# Reviewing a minibinder against a Nostoc beta-lactamase hydrolase domain-containing protein

A lone cysteine sat in the binding site, among leucines, isoleucines and valines interspersed with charged side chains. It belonged to the target, a beta-lactamase hydrolase domain-containing protein from Nostoc, of which the sequence here may be a single domain.

Target sequence: MINAIQINEYLTTTGQVIPKQLEQAIQEGFKSVLNLRSPDELGFSQDEQKVAEALGLHYTNVPLKVDLKNLNEEAITKILRTLEQIPKPAVVHCAAGMRYRLELHS

Starting minibinder, 87 residues: MEEILRLRLEVESFEDAIIQAIFIILDIDRRVGSKPPENLSFSIEEEDDNNVRLTIDTKNFTYIFYIDEDDDVITMRVVIREKEEEQ

Here is the predicted structure of the unmutated complex.
């Protein structure tokens, strides 16, 4: 997928996907999509679930809403557990995607 | 503990900061062949209204995220330290 960053052999991250990118994900062998955006967020794609499922992708939405006073372990834990449970390889997306490519070296 | 990584990035919001933190944890913990993160512990310390330190402990690493807002720019600095083996 264009503009996607592969974190590991099972997970690839991206910003908001459009139907063409979901089609590419199926062609590349992805099994599921995890959407981290909130349904009431500006720019949330109302059609994404229907398109993904019509293409044969498993779809999950786990919204992350955070402010400093209400940050809690449960939201982060739910995302991590969902990532463990969904079919792989999986696409995980938010609005903007990952902002860097992590390279471990000396 | 040995520091293995230090980096700095600008983020659009505190939500964005937390999302980036999750991606970093997923990247680092899985690269050492470990299973998905287990036994996560979180601590949040506010140094003042615009500065937050988020510490996340996994089995293999301690992740420290410093999230600051200065002049309407939010940055996240990341320090990752490898933990000593436990009994």
């Amino acid at each position: 997928m264009i503009n996607a960053i592969q974190i590991n052999e099972y997970l690839t991250t991206t910003g908001q996907v459009i139907p063409k990118q979901l089609e590419q994900a199926i062609q590349e062998g992805f099994k599921s999509v995890l959407n981290l955006r909130s349904p009431d967020e500006l720019g949330f794609s109302q059609d994404e679930q229907k398109v993904a499922e019509a293409l044969g992708l498993h779809y999950t939405n786990v919204p992350l809403k955070v402010d400093l006073k209400n940050l809690n372990e449960e939201a982060i834990t739910k995302i991590l557990r969902t990532l463990e449970q969904i079919p792989k390889p999986a696409v995980v997306h938010c609005a903007a995607g990952m902002r860097y490519r992590l390279e471990l070296h000396s | 503990m040995e520091e293995i990584l230090r980096l700095r990035l600008e983020v659009e919001s505190f939500e964005d900061a937390i999302i980036q933190a999750i991606f970093i944890i997923l990247d680092i913990d899985r690269r050492v062949g470990s299973k998905p993160p287990e036994n996560l512990s979180f601590s949040i310390e506010e140094e003042d209204d615009n500065n937050v330190r988020l510490t996340i402990d996994t089995k293999n690493f301690t992740y420290i995220f410093y999230i600051d807002e200065d002049d309407d720019v939010i940055t996240m600095r990341v320090v990752i330290r490898e933990k000593e083996e436990e009994q």

Every structure and binding outcome below was computed, and none came from an experiment.

The binder initially laid its first helix across the site, with Ile19 against that cysteine, target Cys94. Its first strand met the target's C-terminal tail, and its second strand covered target Leu71, Glu73 and Ile76. A script chose the swaps, all in the binder, and applied each set to the running best.

## Trial 1: L9Q/V11W/I19W/L54F

According to the structural model, L9Q/V11W/I19W/L54F decreased binding, and the starting design stayed. The variant could not be placed reliably, so its contacts were unknown. Binder Ile19 had fitted against target Leu36, Leu64 and Cys94, where tryptophan may have been too large. Glutamine at position 9 also replaced a hydrophobic partner of target Tyr100.

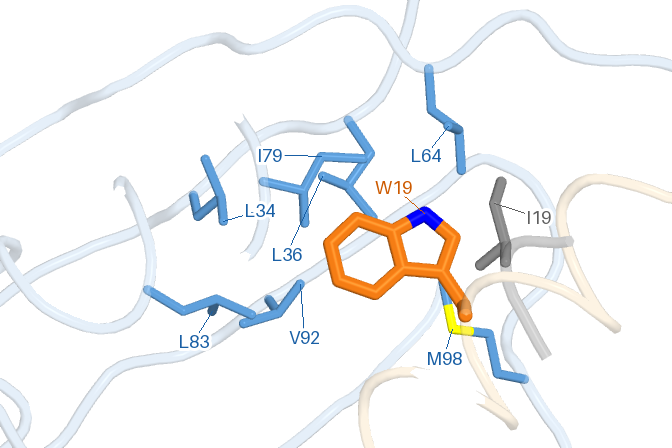
I19W is shown with the old side chain in gray, the new in orange, and target residues including Leu36, Leu64 and Val92 in blue. Each close-up shows one of several predicted models, with close polar atoms joined by dashes; some don't hold up in repeat predictions, and the text doesn't count them.

## Trial 2: F14L/E15D/L26M

F14L/E15D/L26M was worth a look, because it left predicted binding about the same. Binder Leu14 still met target Leu68, and the shorter Asp15 preserved the hydrogen bond to the backbone of target Val66. Binder Met26 reached target Leu83 as well as Leu80. These conservative swaps seemed to be tolerated, but they were not kept.

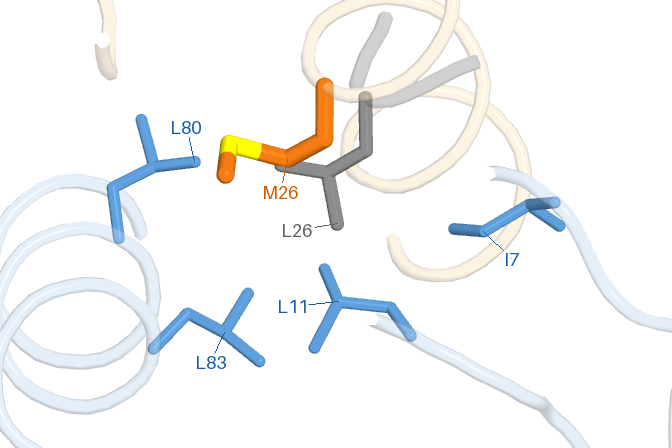
L26M is shown beside target Ile7, Leu11, Leu80 and Leu83.

## Trial 3: R8F/L26F/I44L

Upon R8F/L26F/I44L, the complex was predicted to form far more readily, and this became the running best. Binder Leu26 had rested on target Leu80, whereas Phe26, in a shifted pose, also met target Leu11, Leu83 and Glu84. Binder position 44 exchanged target Leu71 for Leu68, and Phe8 found no lasting partner. Fuller packing by the broad ring at 26 was the likeliest cause, though it was not tested alone.

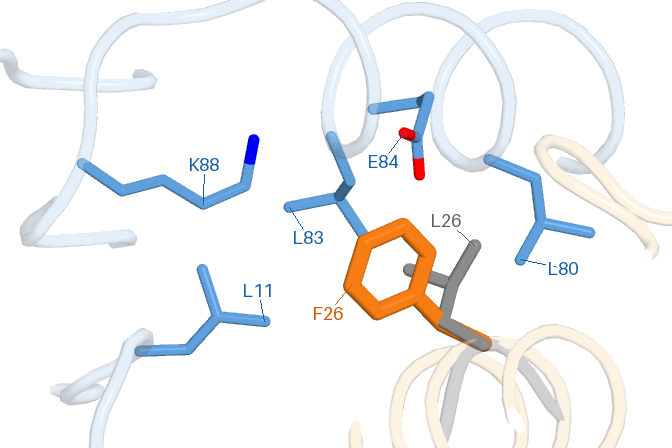
L26F is shown near target Leu11, Leu80, Leu83 and Glu84, with the old binder overlaid on the new pose.

## Trial 4: I18L/R30L/K35R

Relative to the running best, I18L/R30L/K35R gave a poorer predicted binder and was dropped. Binder Leu18 kept target Leu64 and Leu71 but lost Val66 and Ile76, suggesting that side-chain branching mattered here. Binder Leu30 gave up the salt bridge to target Glu84, and a new one from binder Arg35 did not rescue the set.

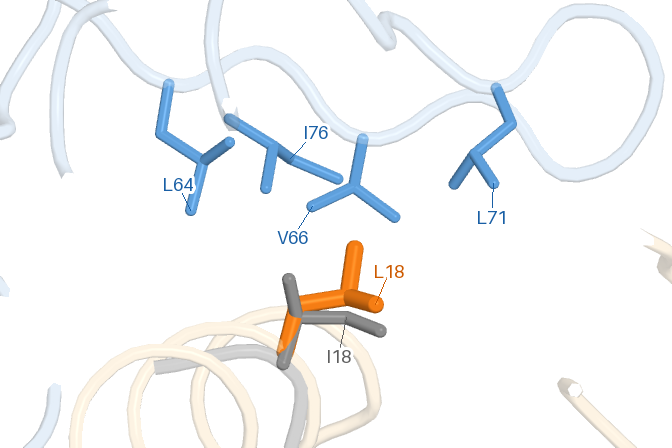
I18L is shown among target Leu64, Val66, Leu71 and Ile76.

## Trial 5: I18V/V32A/F42R

The I18V/V32A/F42R variant bound worse in the model and was set aside. Binder Arg42 formed a salt bridge with target Glu73 and a hydrogen bond to the backbone of target Leu71. However, binder positions 18 and 42 both lost target Ile76, and the new polar bonds may not have repaid that packing. Position 32 stayed clear of the target.

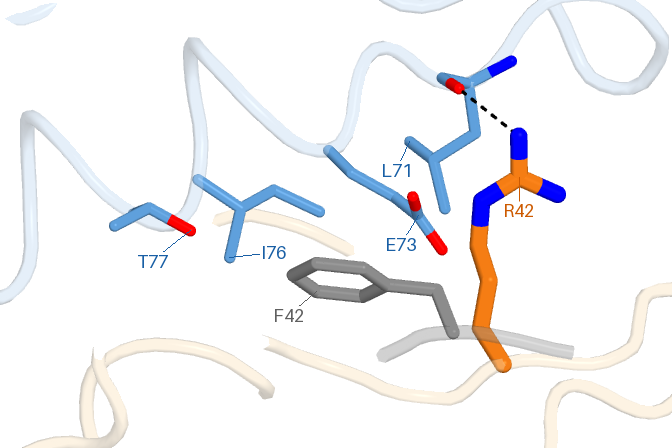
F42R is shown beside target Leu71, Glu73, Ile76 and Thr77.

## Trial 6: R30Q/P36A/F42W

According to the structural model, R30Q/P36A/F42W decreased binding sharply, so the running best stood. Binder Gln30 lost the salt bridge to target Glu84, and Ala36 lost proline's packing against target Arg81 and Glu84. Binder Trp42 left target Leu71 and Ile76, resting on Glu73 and Thr77. The pose shifted, perhaps because the larger ring fitted poorly while the loop's hold loosened.

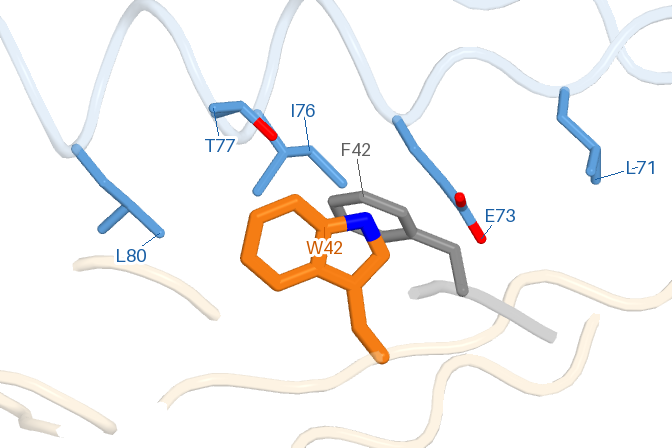
F42W is shown with target Leu71, Glu73, Ile76, Thr77 and Leu80.

## Trial 7: I25E/L40Q/L54P

I25E/L40Q/L54P deserved a look, because it severely impaired predicted binding. No dependable pose emerged, and the set was discarded. Binder Ile25 and Leu40 had both covered target Leu80, a nonpolar surface unlikely to suit glutamate or glutamine. Proline, which lacks a backbone amide hydrogen, may also have disrupted the binder's third strand.

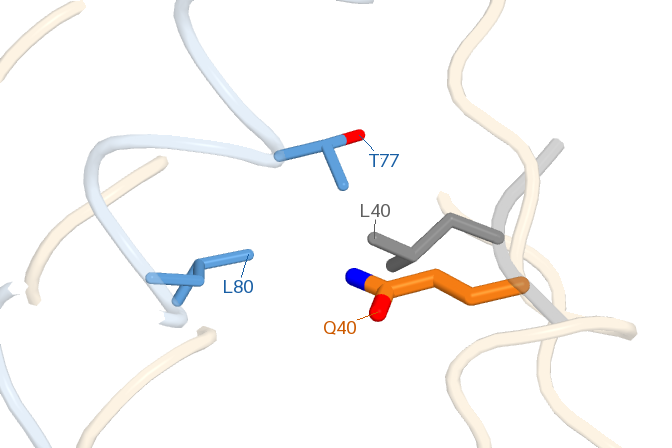
L40Q is shown near target Thr77 and Leu80, with the variant overlaid on the earlier pose.

## Trial 8: E12F/F26A/D71Q

Upon E12F/F26A/D71Q, the modelled complex formed less readily, and nothing was carried forward. Binder Ala26 retained target Leu83 but could not reach Leu11, Leu80 or Glu84. New contacts appeared along the target's tail, including binder Phe12 against target Arg99, but apparently did not make up for the missing ring.

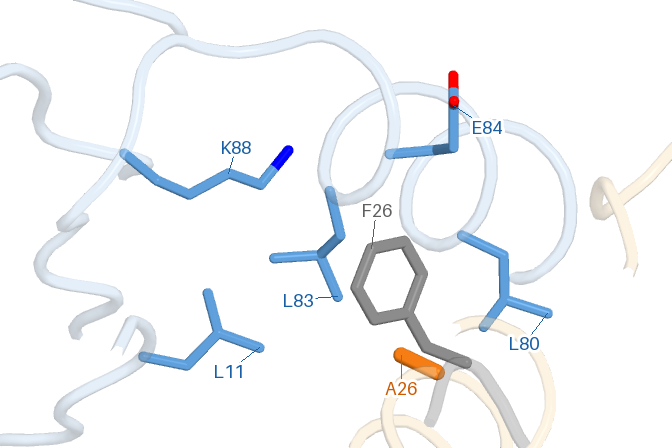
F26A is shown beside target Leu11, Leu80, Leu83 and Glu84.

## Trial 9: F26V/F42K/E46Y

Relative to the running best, F26V/F42K/E46Y made a poorer binder in the prediction and was not kept. Binder Val26 only grazed the pocket that phenylalanine had filled, and Lys42 held only target Glu73. In the shifted pose, binder Tyr46 met target Leu68 and Lys69, probably too little compensation for losing both phenylalanines.

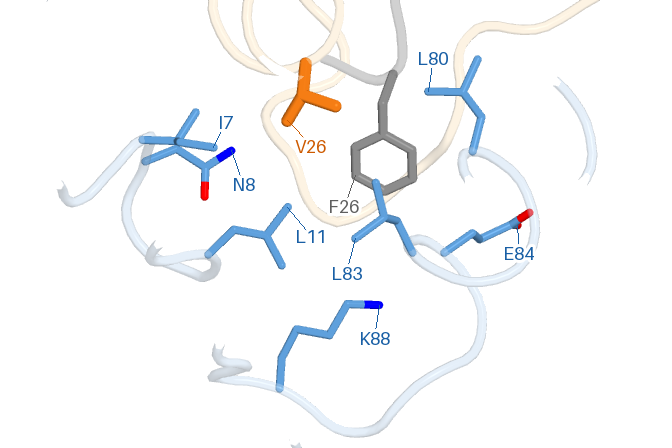
F26V is shown with target Ile7, Asn8, Leu11, Leu80 and Leu83.

## Trial 10: S13M/R30Y/L44W

The S13M/R30Y/L44W variant was predicted to bind worse and was dropped. Binder Trp44 added packing against target Leu71 and a hydrogen bond to the backbone of target Leu68, while binder Met13 found no partner. The cost may have lain along the target helix: binder Tyr30 touched target Glu84 without a salt bridge, and binder Leu40 lost target Leu80.

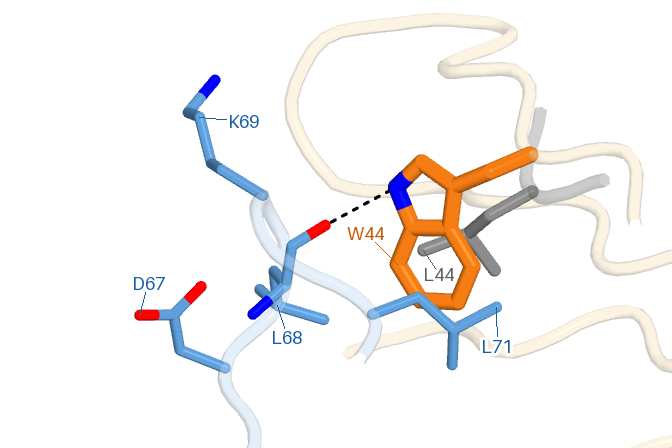
L44W is shown beside target Asp67, Leu68, Lys69 and Leu71.

## Trial 11: F14M/R30K/V52D

According to the structural model, F14M/R30K/V52D greatly decreased binding, leaving the running best unchanged. Binder Met14 lost target Val66, and Lys30, although still positive, did not keep the salt bridge to target Glu84. Binder Asp52 put a carboxylate against target Leu68, where shedding water without a polar partner was plausibly costly.

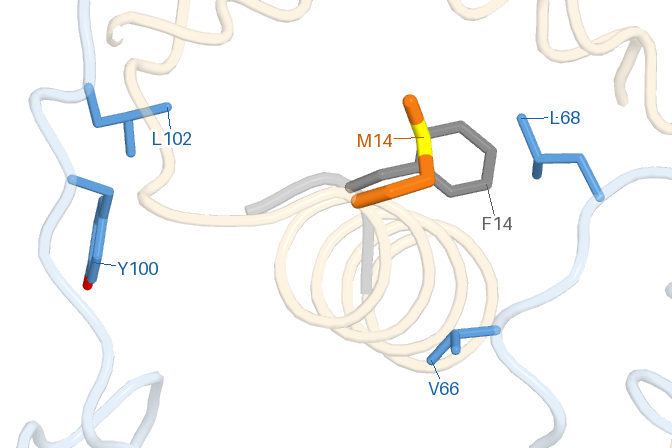
F14M is shown with target Val66, Leu68, Tyr100 and Leu102.

## Trial 12: I22D/F26W/L40F/D72E

I22D/F26W/L40F/D72E merited attention, because it badly impaired predicted binding. The variant had no trustworthy pose and was discarded. Binder Ile22 had sat among target Ile76, Ile79 and Leu80, an unpromising place to bury aspartate. Larger rings at binder positions 26 and 40 may have added crowding, but these effects could not be separated.

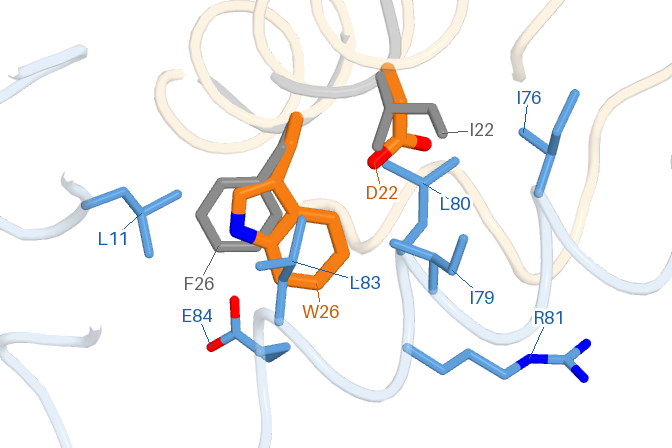
F26W/I22D is shown near target Ile76, Ile79, Leu80 and Leu83, with the variant overlaid on the earlier pose.

## Trial 13: D27Y/R30Q/E69R

Upon D27Y/R30Q/E69R, the complex was expected to form far less readily, and the set was dropped. Binder Tyr27 gained target Ile7, but Gln30 lost the salt bridge to target Glu84. The pose moved, shedding contacts with target Thr77, Leu80 and Arg81, which suggested a looser grip on that helix. Binder Arg69 lay outside the interface.

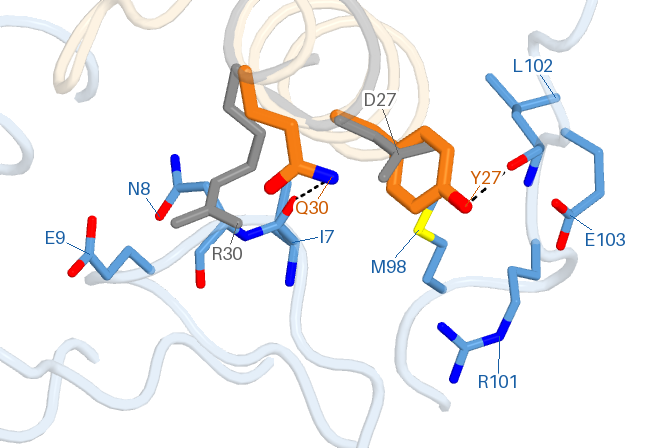
D27Y/R30Q is shown near target Ile7, Asn8 and Glu9, with the old binder overlaid on the new pose.

## Trial 14: I18V/I19Q/F23L/E46Q

Relative to the running best, I18V/I19Q/F23L/E46Q made a better predicted binder, and all four swaps were kept. Binder Gln19 preserved packing against target Leu36, Leu64 and Cys94, while the smaller Leu23 kept target Leu83 and Val92. Unlike in trial 5, binder Val18 retained target Leu64 and Ile76.

Along the binder's first strand, Leu9 and Val11 now met target Met98, and binder Glu10 formed a backbone hydrogen bond with target Arg99. A slimmer helix face may have let this strand settle against the tail.

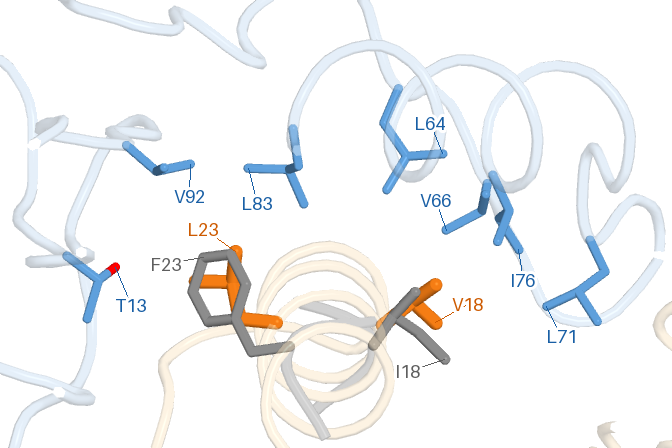
F23L/I18V is shown among target Leu64, Val66, Ile76, Leu83 and Val92.

## Trial 15: E12R/D27T/P37K/V52Y

The E12R/D27T/P37K/V52Y variant bound far worse in the model and was set aside. Reversing the charge at binder position 12 removed a salt bridge with target Arg99 and may have introduced repulsion. Yet binder Thr27 kept the hydrogen bond to target Asn8, and positions 37 and 52 kept their partners, so the contacts only partly explained so large a drop.

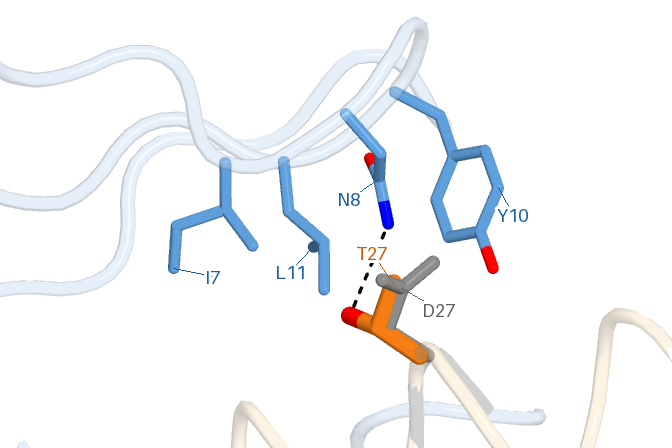
D27T is shown beside target Ile7, Asn8, Tyr10 and Leu11.

## Trial 16: F14K/Q20R/F26Y/D27P

According to the structural model, F14K/Q20R/F26Y/D27P decreased binding steeply, and the running best stood. Binder Lys14 held only Leu68 of the target loop that phenylalanine had covered, and binder Tyr26 lost target Tyr10, Glu84 and Lys88. Binder Arg20 and Pro27 gave up hydrogen bonds to target Thr13 and Asn8, respectively. Proline probably also strained the binder's helix.

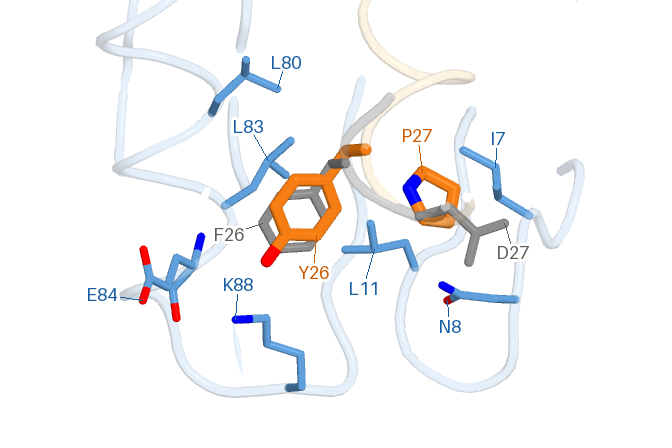
F26Y/D27P is shown with target Ile7, Asn8, Leu11, Leu80 and Leu83.

## Trial 17: L23F/F26I/F42Q

L23F/F26I/F42Q was worth a look, because it strongly impaired predicted binding; it was not kept. Binder Ile26 reached only target Ile7 and Leu83, and Gln42 traded some of the ring's packing for hydrogen bonds. The pose shifted and the first-strand contacts gained in trial 14 disappeared, consistent with bulk at binder position 23 hindering that arrangement.

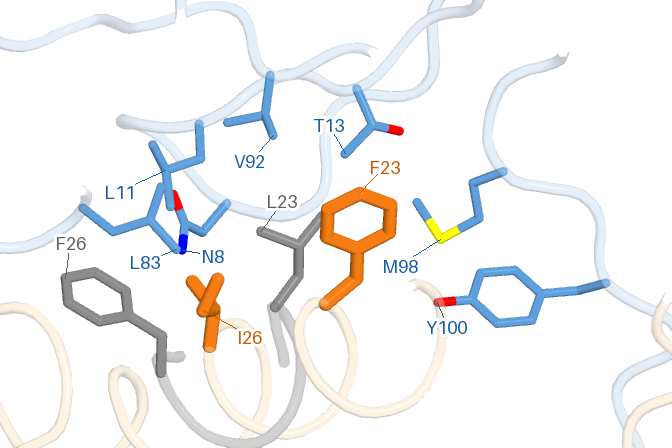
F26I/L23F is shown among target Leu11, Thr13, Leu83, Val92 and Met98.

## Trial 18: E15Q/P37T/N50T

Upon E15Q/P37T/N50T, the complex was predicted to form more readily, and this became the running best. Binder Gln15 hydrogen-bonded to the backbone of target Leu64 instead of Lys65, perhaps because an amide can donate a hydrogen bond where a carboxylate cannot. Binder Thr37 settled against target Leu80 and Arg81, while Thr50 stayed off the target. The gain came even though binder Arg30 lost its salt bridge to target Glu84.

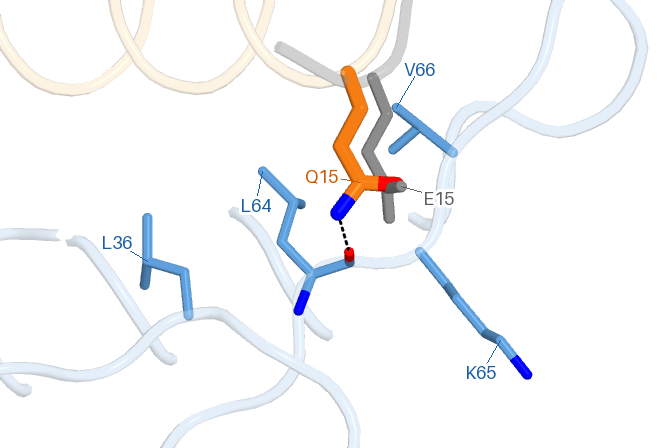
E15Q is shown beside target Leu36, Leu64, Lys65 and Val66.

## The resulting design

The best design overall came from trial 18 and carried R8F/E15Q/I18V/I19Q/F23L/L26F/P37T/I44L/E46Q/N50T. It was predicted to bind far better than the start, with a confidently modelled interface.

Final sequence: MEEILRLFLEVESFQDAVQQAILIIFDIDRRVGSKPTENLSFSLEQEDDTNVRLTIDTKNFTYIFYIDEDDDVITMRVVIREKEEEQ

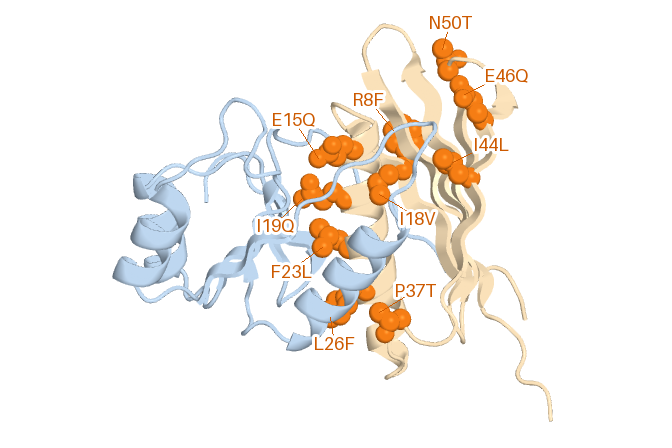
The whole final complex is shown with the target in pale blue, the binder in pale orange, and side chains that differ from the start as orange spheres.

## What the target wanted from a binder

The predictions favored a hydrophobic helix face with carefully placed bulk, although swaps always came in sets and each preference was therefore an inference. The clearest was phenylalanine at binder position 26, against target Leu11, Leu80 and Leu83. Every set that replaced it fared worse, even with tyrosine or tryptophan. Aliphatic side chains suited binder positions 18, 22 and 23, facing target Leu64, Ile76, Ile79 and Val92. On the flanks, binder Phe14 covered target Val66 and Leu68, Leu40 covered target Leu80, and Phe42 covered target Leu71 and Ile76.

Polar groups were favored where they had partners: binder Gln15 with the backbone of target Leu64, Gln19 and Gln20 with target Thr13, and Asp27 with target Asn8. The best models also laid binder positions 9 to 11 against target Met98 and Arg99. Keeping binder Arg30 looked prudent, since every set replacing it lost ground, though its salt bridge was dispensable.

The predictions disfavored sets that put acids against hydrophobic surface at binder positions 22, 25 or 52, introduced proline into a helix or strand, placed tryptophan at 19, or replaced Phe42. Extra contacts at the rim did not rescue predicted binding once central packing was lost.